# Designing a minibinder against a Bacillaceae thioredoxin family protein

The target is a thioredoxin family protein from Bacillaceae.

Target sequence: MKEWTGDEVSRRIAAEERVIVYLYTPLCGTCQLAKKMMVVAEAALGMEVGMTDLNYAPKLALQYEVESVPCLLIFRNGEVAKRVYAFQSVEHVYHALKDA

Starting binder: GEKEEEEEAYKIVKKLFKENPDKFKKLTKKLYGDDDDDGEEEVISLFALIFMDFNLSPEDFIKLIDRIIEKLA

Predicted starting complex, target first:
Amino acid sequence: MKEWTGDEVSRRIAAEERVIVYLYTPLCGTCQLAKKMMVVAEAALGMEVGMTDLNYAPKLALQYEVESVPCLLIFRNGEVAKRVYAFQSVEHVYHALKDA
Amino acid sequence: GEKEEEEEAYKIVKKLFKENPDKFKKLTKKLYGDDDDDGEEEVISLFALIFMDFNLSPEDFIKLIDRIIEKLA
Repeated sequence: MKEWTGDEVSRRIAAEERVIVYLYTPLCGTCQLAKKMMVVAEAALGMEVGMTDLNYAPKLALQYEVESVPCLLIFRNGEVAKRVYAFQSVEHVYHALKDA
Repeated sequence: GEKEEEEEAYKIVKKLFKENPDKFKKLTKKLYGDDDDDGEEEVISLFALIFMDFNLSPEDFIKLIDRIIEKLA
């Protein structure tokens, strides 16, 4: 996963048919394991997934009503198509991405 | 049916990891750490799901493992 700024995320949402972004903060304990799940799922599916530190993207959190981290957002044609807060397992994340 | 397919994939992946012990150890450590007693079983189960779902050859499976290890570095 590459680190994207909030501005980069917004530009991609406007320009691309599908945008996948993993949202986190450095002090989030559960985000460490969720990141590893995302790395495995990204590699297995060959999908591009960005990662964004919400400490530096508060407008993104407000605009898309992100309630907590870790959070996976999947956008289609400029709109939120899927939102995942429960990173229970890599299988769960893998299926969420596969079905996107 | 699906439960039998998962068990067969599990056996295949377990064998492939037995043949590639250094990769398996690296994955387990990076995904679950040194202090997770169940980490090895969870890694085998996860990659059995991926192996089954994509119908991977053993060669393609090993290439995938190498890519994941590199990304987790």

Every structure and every effect on binding described here comes from computation, not from experiment.

## 1. Val43Leu and Phe54Glu

What happens when the binder's third helix takes both Val43Leu and Phe54Glu?

Result: The pair is computed to be strongly favorable, and this mutant becomes the parent sequence. The starting binder has no reliable docking position, but the mutant settles onto the target. Its Glu54 forms a hydrogen bond with target Tyr94 and a salt bridge with target Lys98, while its Leu43 makes no lasting contact. A carboxylate can make these polar links and phenylalanine cannot, which may explain the gain, though neither change is tested alone.

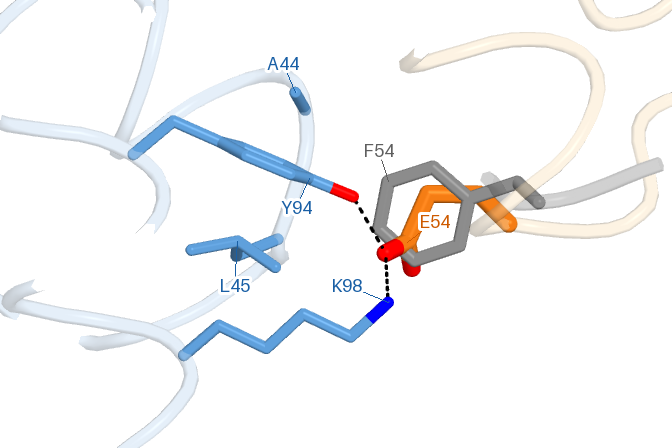
Phe54Glu near target Tyr94 and Lys98, with the old side chain in gray, the new one in orange and target residues in blue. Only one of the repeated predictions is pictured each time, with dashes for its possible hydrogen bonds; the text goes by what most predictions agree on, which may be fewer bonds.

## 2. Leu46Trp, Phe47Ile and Ile68Tyr

How does the binder respond to Leu46Trp and Phe47Ile in helix 3, together with Ile68Tyr in helix 4?

Result: This combination is computed to be strongly unfavorable. In the parent sequence, Leu46 rests against target Val90 and Glu91, Phe47 against target Val40, and Ile68 against target Val40 and Ala43. The mutant no longer docks convincingly. Reshaping three packing residues at once probably spoils the fit, but no single change can be blamed.

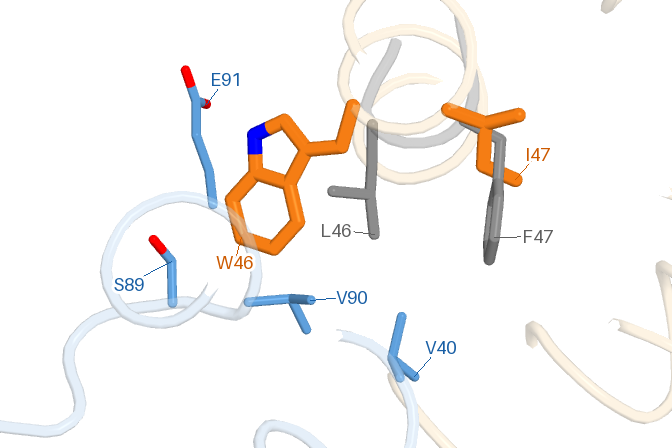
Leu46Trp and Phe47Ile, overlaid on the parent's pose near target Val40, Val90 and Glu91.

## 3. Asp53Glu

What does Asp53Glu, which lengthens an acidic side chain in binder helix 3, do?

Result: The change is computed to be favorable and is carried forward. Asp53 already forms a salt bridge with target Lys98. Glu53 keeps that bridge and also leans on target Tyr94. The extra methylene group seems to let one residue supply both a charge and a packing surface.

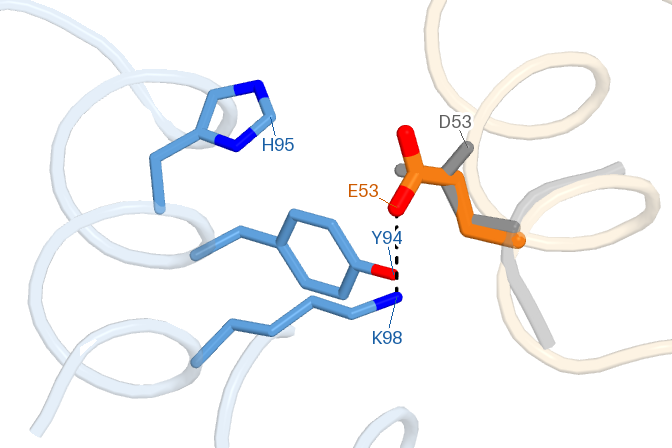
Asp53Glu beside target Tyr94, His95 and Lys98.

## 4. Ile68Leu

What is the effect of Ile68Leu, a swap between isomers in binder helix 4?

Result: The swap is computed to be unfavorable, so Ile68 stays. Leu68 still meets target Val40 and Ala43 and even reaches target Val39, but binder Lys71 loses its salt bridge with target Glu42. Moving the side chain's branch point may shift how the helix sits. An added contact in one place can evidently come with a loss in another.

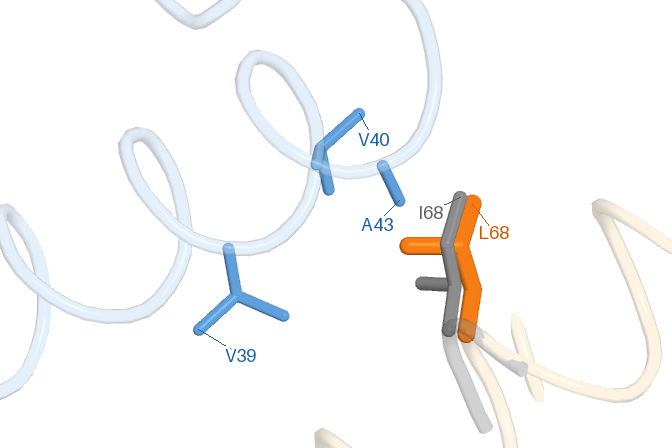
Ile68Leu with target Val39, Val40 and Ala43.

## 5. Glu53Tyr

How does an aromatic ring fare in binder helix 3, with Glu53Tyr?

Result: Tyrosine here is computed to be unfavorable, and the parent sequence keeps Glu53. The ring lies against target Tyr94 and His95, but the salt bridge to target Lys98 is gone. Aspartate and glutamate both make that bridge, so the negative charge appears to be worth more than the wider packing.

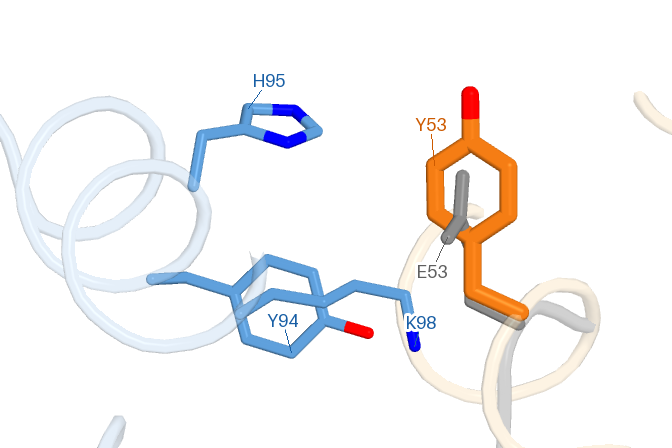
Glu53Tyr next to target Tyr94, His95 and Lys98.

## 6. Leu46Ile

What follows from Leu46Ile in binder helix 3?

Result: The change is computed to be unfavorable and is dropped. Both side chains touch target Val90, so the contacts do not explain the difference. Isoleucine branches closer to the backbone and is somewhat less suited to helices, either of which might matter here.

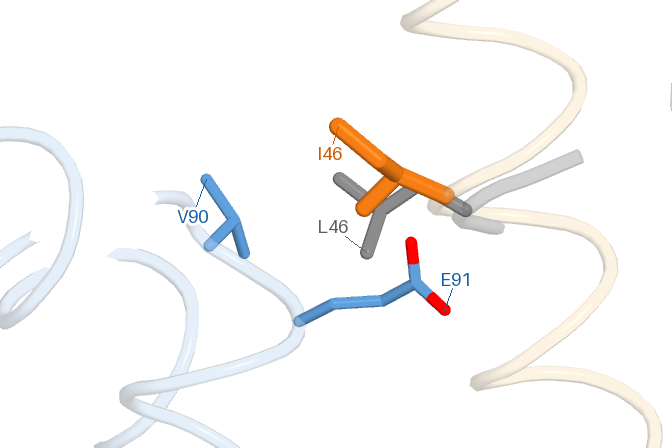
Leu46Ile near target Val90 and Glu91.

## 7. Leu31Tyr

What comes of Leu31Tyr in the binder's second helix?

Result: The effect is computed to be about neutral, and Leu31 remains. Leucine touches only target Val40. Tyrosine keeps that contact, adds packing against target Lys36 and Val90, and forms a backbone hydrogen bond with that lysine. There seems to be room for a ring, but the extra contacts bring no clear predicted gain.

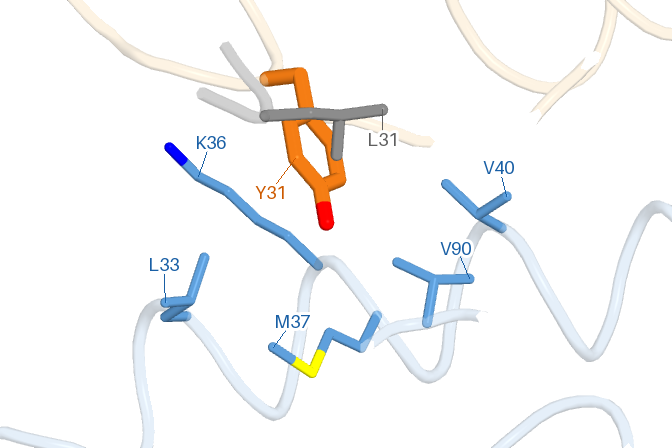
Leu31Tyr among target Lys36, Val40 and Val90.

## 8. Leu46Arg

How does Leu46Arg, which puts a positive charge in binder helix 3, affect the complex?

Result: Arginine is computed to be strongly unfavorable, leaving the parent sequence as it is. Leu46 sits against target Val90, whereas the mutant finds no dependable binding position. Target Glu91 is nearby, but a long, charged side chain is probably a poor partner for the nonpolar valine. Together with the isoleucine mutant, this suggests that both shape and hydrophobicity matter here.

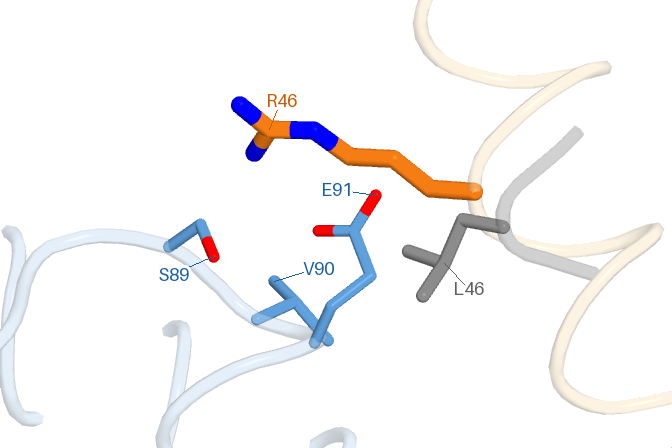
Leu46Arg near target Ser89, Val90 and Glu91.

## 9. Leu46His and Ile68Ala

What happens with Leu46His in binder helix 3 and Ile68Ala in helix 4?

Result: Together they are computed to be strongly unfavorable, and neither is kept. The parent sequence uses Leu46 to cover target Val90 and Ile68 to cover target Val40 and Ala43. The mutant cannot be placed on the target with confidence. Histidine is more polar than leucine and alanine much smaller than isoleucine, so either or both could weaken the hydrophobic packing.

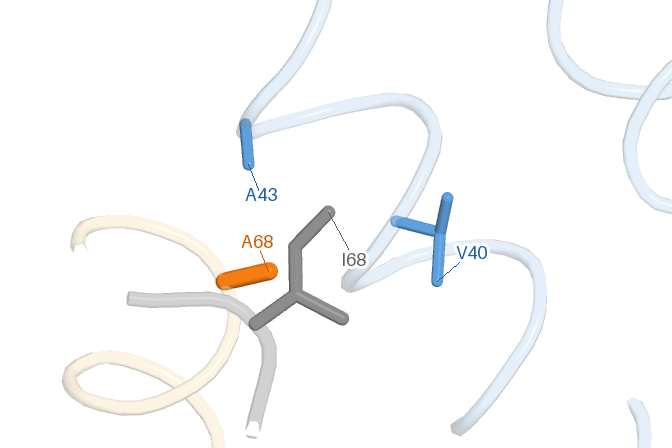
Ile68Ala with target Val40 and Ala43.

## 10. Lys30Leu

What does removing a charge from binder helix 2, with Lys30Leu, do?

Result: Lys30Leu is computed to be favorable and joins the parent sequence. Before and after, the residue's only link to the target is a backbone hydrogen bond with Lys36, so the contacts leave the gain unexplained. Leucine may steady the binder's helix, or ease repulsion from that target lysine.

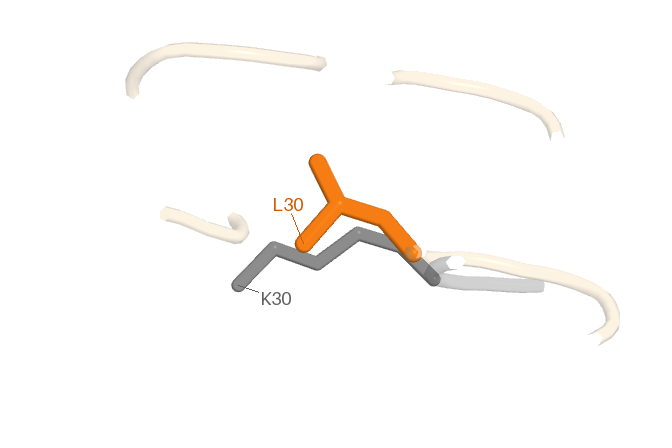
Lys30Leu, with no target residue close enough to be drawn.

## 11. Glu8Arg, Glu42Arg and Arg67Ile

How does the binder fare with Glu8Arg in helix 1, Glu42Arg in helix 3 and Arg67Ile in helix 4?

Result: The trio is computed to be favorable, and all three changes are carried forward. Binder positions 8 and 42 have no persistent target contact before or after, and position 67 only grazes target Ala43 in both forms. Elsewhere, binder Leu46 picks up contact with target Glu91. The benefit may be indirect, perhaps through the binder's charge balance or helix packing, and cannot be assigned to one change.

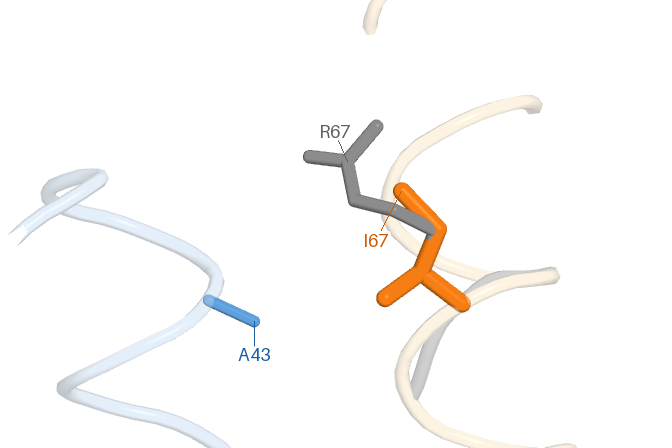
Arg67Ile near target Ala43.

## 12. Ile67Tyr, Ile68Phe and Lys71Asn

What results from placing Ile67Tyr, Ile68Phe and Lys71Asn together in binder helix 4?

Result: The set is computed to be strongly unfavorable and is discarded. In the parent sequence, Ile67 brushes target Ala43, Ile68 nestles against target Val40 and Ala43, and Lys71 lies along target Val39. The mutant has no well-defined docked arrangement. Two rings may crowd this patch of small side chains, and asparagine lacks lysine's reach, but these effects cannot be separated.

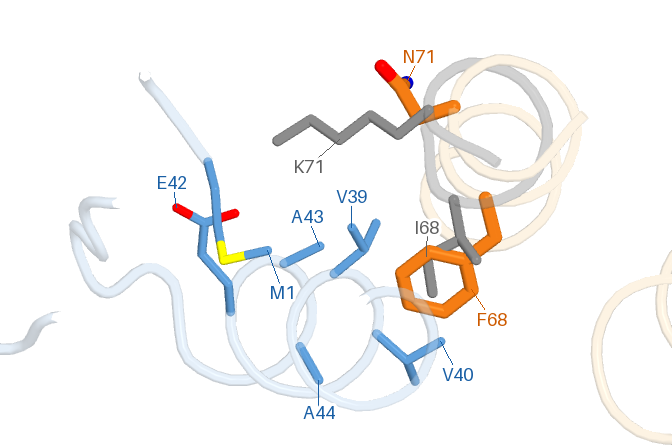
Ile68Phe and Lys71Asn facing target Val39, Val40, Glu42 and Ala43.

## 13. Asp38Glu

What is the effect of Asp38Glu, in the loop between binder helices 2 and 3?

Result: This change is computed to be essentially neutral and is not adopted. Neither residue holds a contact with the target. The same substitution helps at binder position 53, but here the added length apparently has nothing to reach.

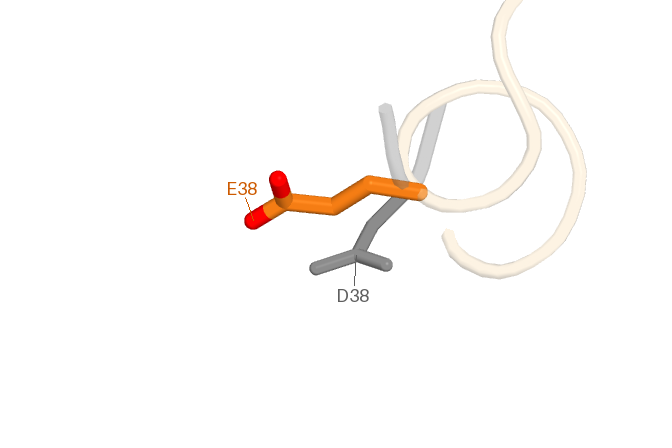
Asp38Glu, with no target residue near enough to be shown.

## 14. Phe47Val

What happens when Phe47Val shrinks a side chain in binder helix 3?

Result: The smaller residue is computed to be unfavorable, so Phe47 stays. By now the ring only skims target Val40. Valine loses even that, and binder Ile68 also loses its contact with target Ala43. The phenylalanine may therefore act as a support for neighboring interface residues, doing more than its own light contact suggests.

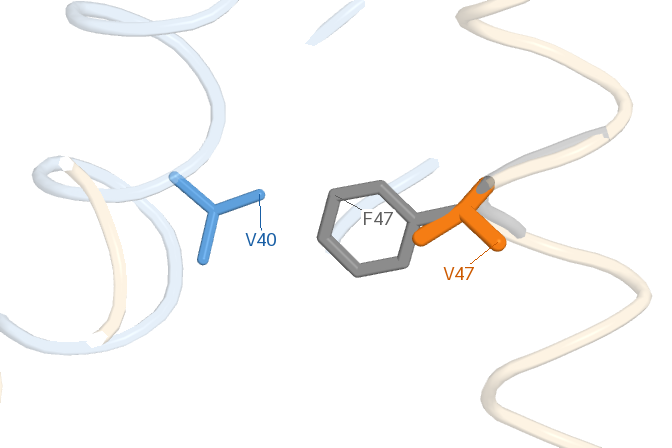
Phe47Val near target Val40.

## 15. Leu46Trp and Ile50Leu

How do Leu46Trp and Ile50Leu act together in binder helix 3?

Result: The pair is computed to be strongly unfavorable and is set aside. Both positions keep their target partners: Val90 and Glu91 for Trp46, and Ala44 and Tyr94 for Leu50. However, binder Leu49 loses contact with target His95, and binder Glu53 loses a backbone hydrogen bond with target Lys98. The new shapes may nudge the helix out of place, though the share of each change is unknown.

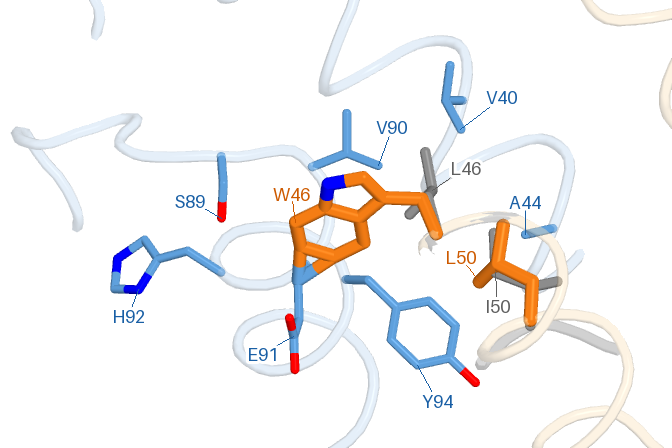
Leu46Trp and Ile50Leu with target Ala44, Val90, Glu91 and Tyr94.

## 16. Ile50Ala and Glu54Asp

What follows when Ile50Ala and Glu54Asp shorten two side chains in binder helix 3?

Result: Shortening both is computed to be strongly unfavorable, and the parent sequence stands. Its Ile50 touches target Ala44 and Tyr94, while its Glu54 packs against and hydrogen bonds to that tyrosine and forms a salt bridge with target Lys98. The mutant has no trustworthy bound position. Alanine may leave a cavity, and aspartate may fall short of its partners despite keeping the charge.

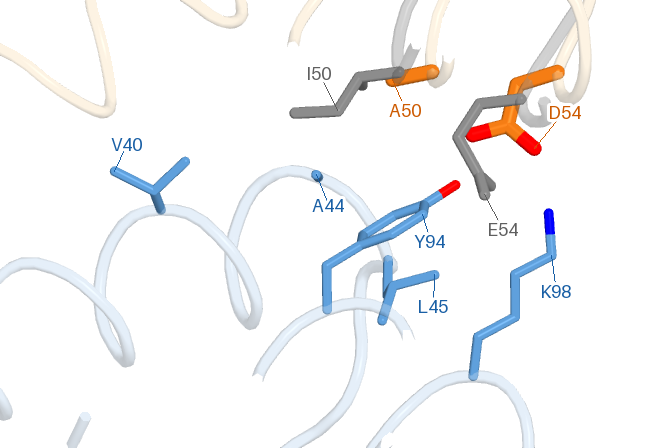
Ile50Ala and Glu54Asp, overlaid on the parent's pose near target Ala44, Tyr94 and Lys98.

## The final design

The best design is mutant 11, which carries Glu8Arg, Lys30Leu, Glu42Arg, Val43Leu, Asp53Glu, Phe54Glu and Arg67Ile. It docks with confidence and is predicted to bind far better than the starting binder.

Final sequence: GEKEEEERAYKIVKKLFKENPDKFKKLTKLLYGDDDDDGEERLISLFALIFMEENLSPEDFIKLIDIIIEKLA

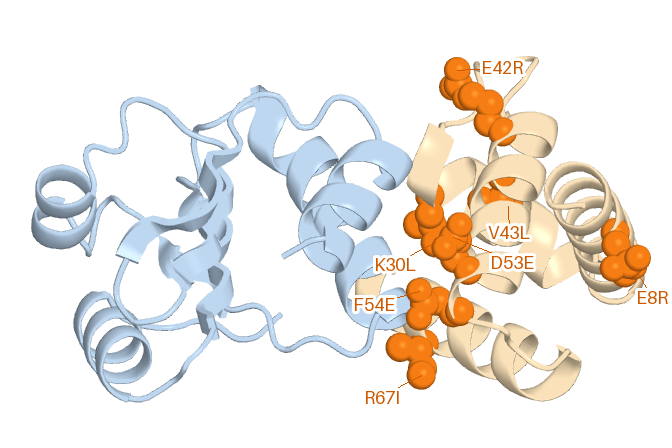
The final complex, with the target in pale blue, the binder in pale orange and side chains that differ from the start as orange spheres.

## What does this target want from a binder?

The predictions favor aliphatic side chains fitted closely to two helical patches on the target. On the patch running from target Lys36 to Ala44, binder Leu31 meets Val40, Leu64 meets Ala43 and Ala44, and Ile68 meets Val40 and Ala43. Binder Lys71 and Leu72 cover target Val39, while Leu72 and a backbone hydrogen bond from Leu30 engage target Lys36. On the other patch, binder Leu46 covers target Val90 and Glu91, and Leu49 lies against target Glu91, Tyr94 and His95. Binder Ile50 spans both patches through target Ala44 and Tyr94. Binder positions 49, 64 and 72 are never varied, so their preferences are untested.

Beside this core, the predictions favor glutamates at binder positions 53 and 54, long enough to pack against target Tyr94 while pairing with target Lys98. They also favor leucine over lysine at binder position 30, and phenylalanine over valine at 47.

They weigh against arginine at binder position 46, trading the acid at 53 for tyrosine, and even swapping leucine and isoleucine at 46 or 68. Every mutant that alters two or more packing residues of the docked binder at once is computed to be strongly unfavorable. Extra contacts alone are a poor guide, especially when they come at the cost of a salt bridge.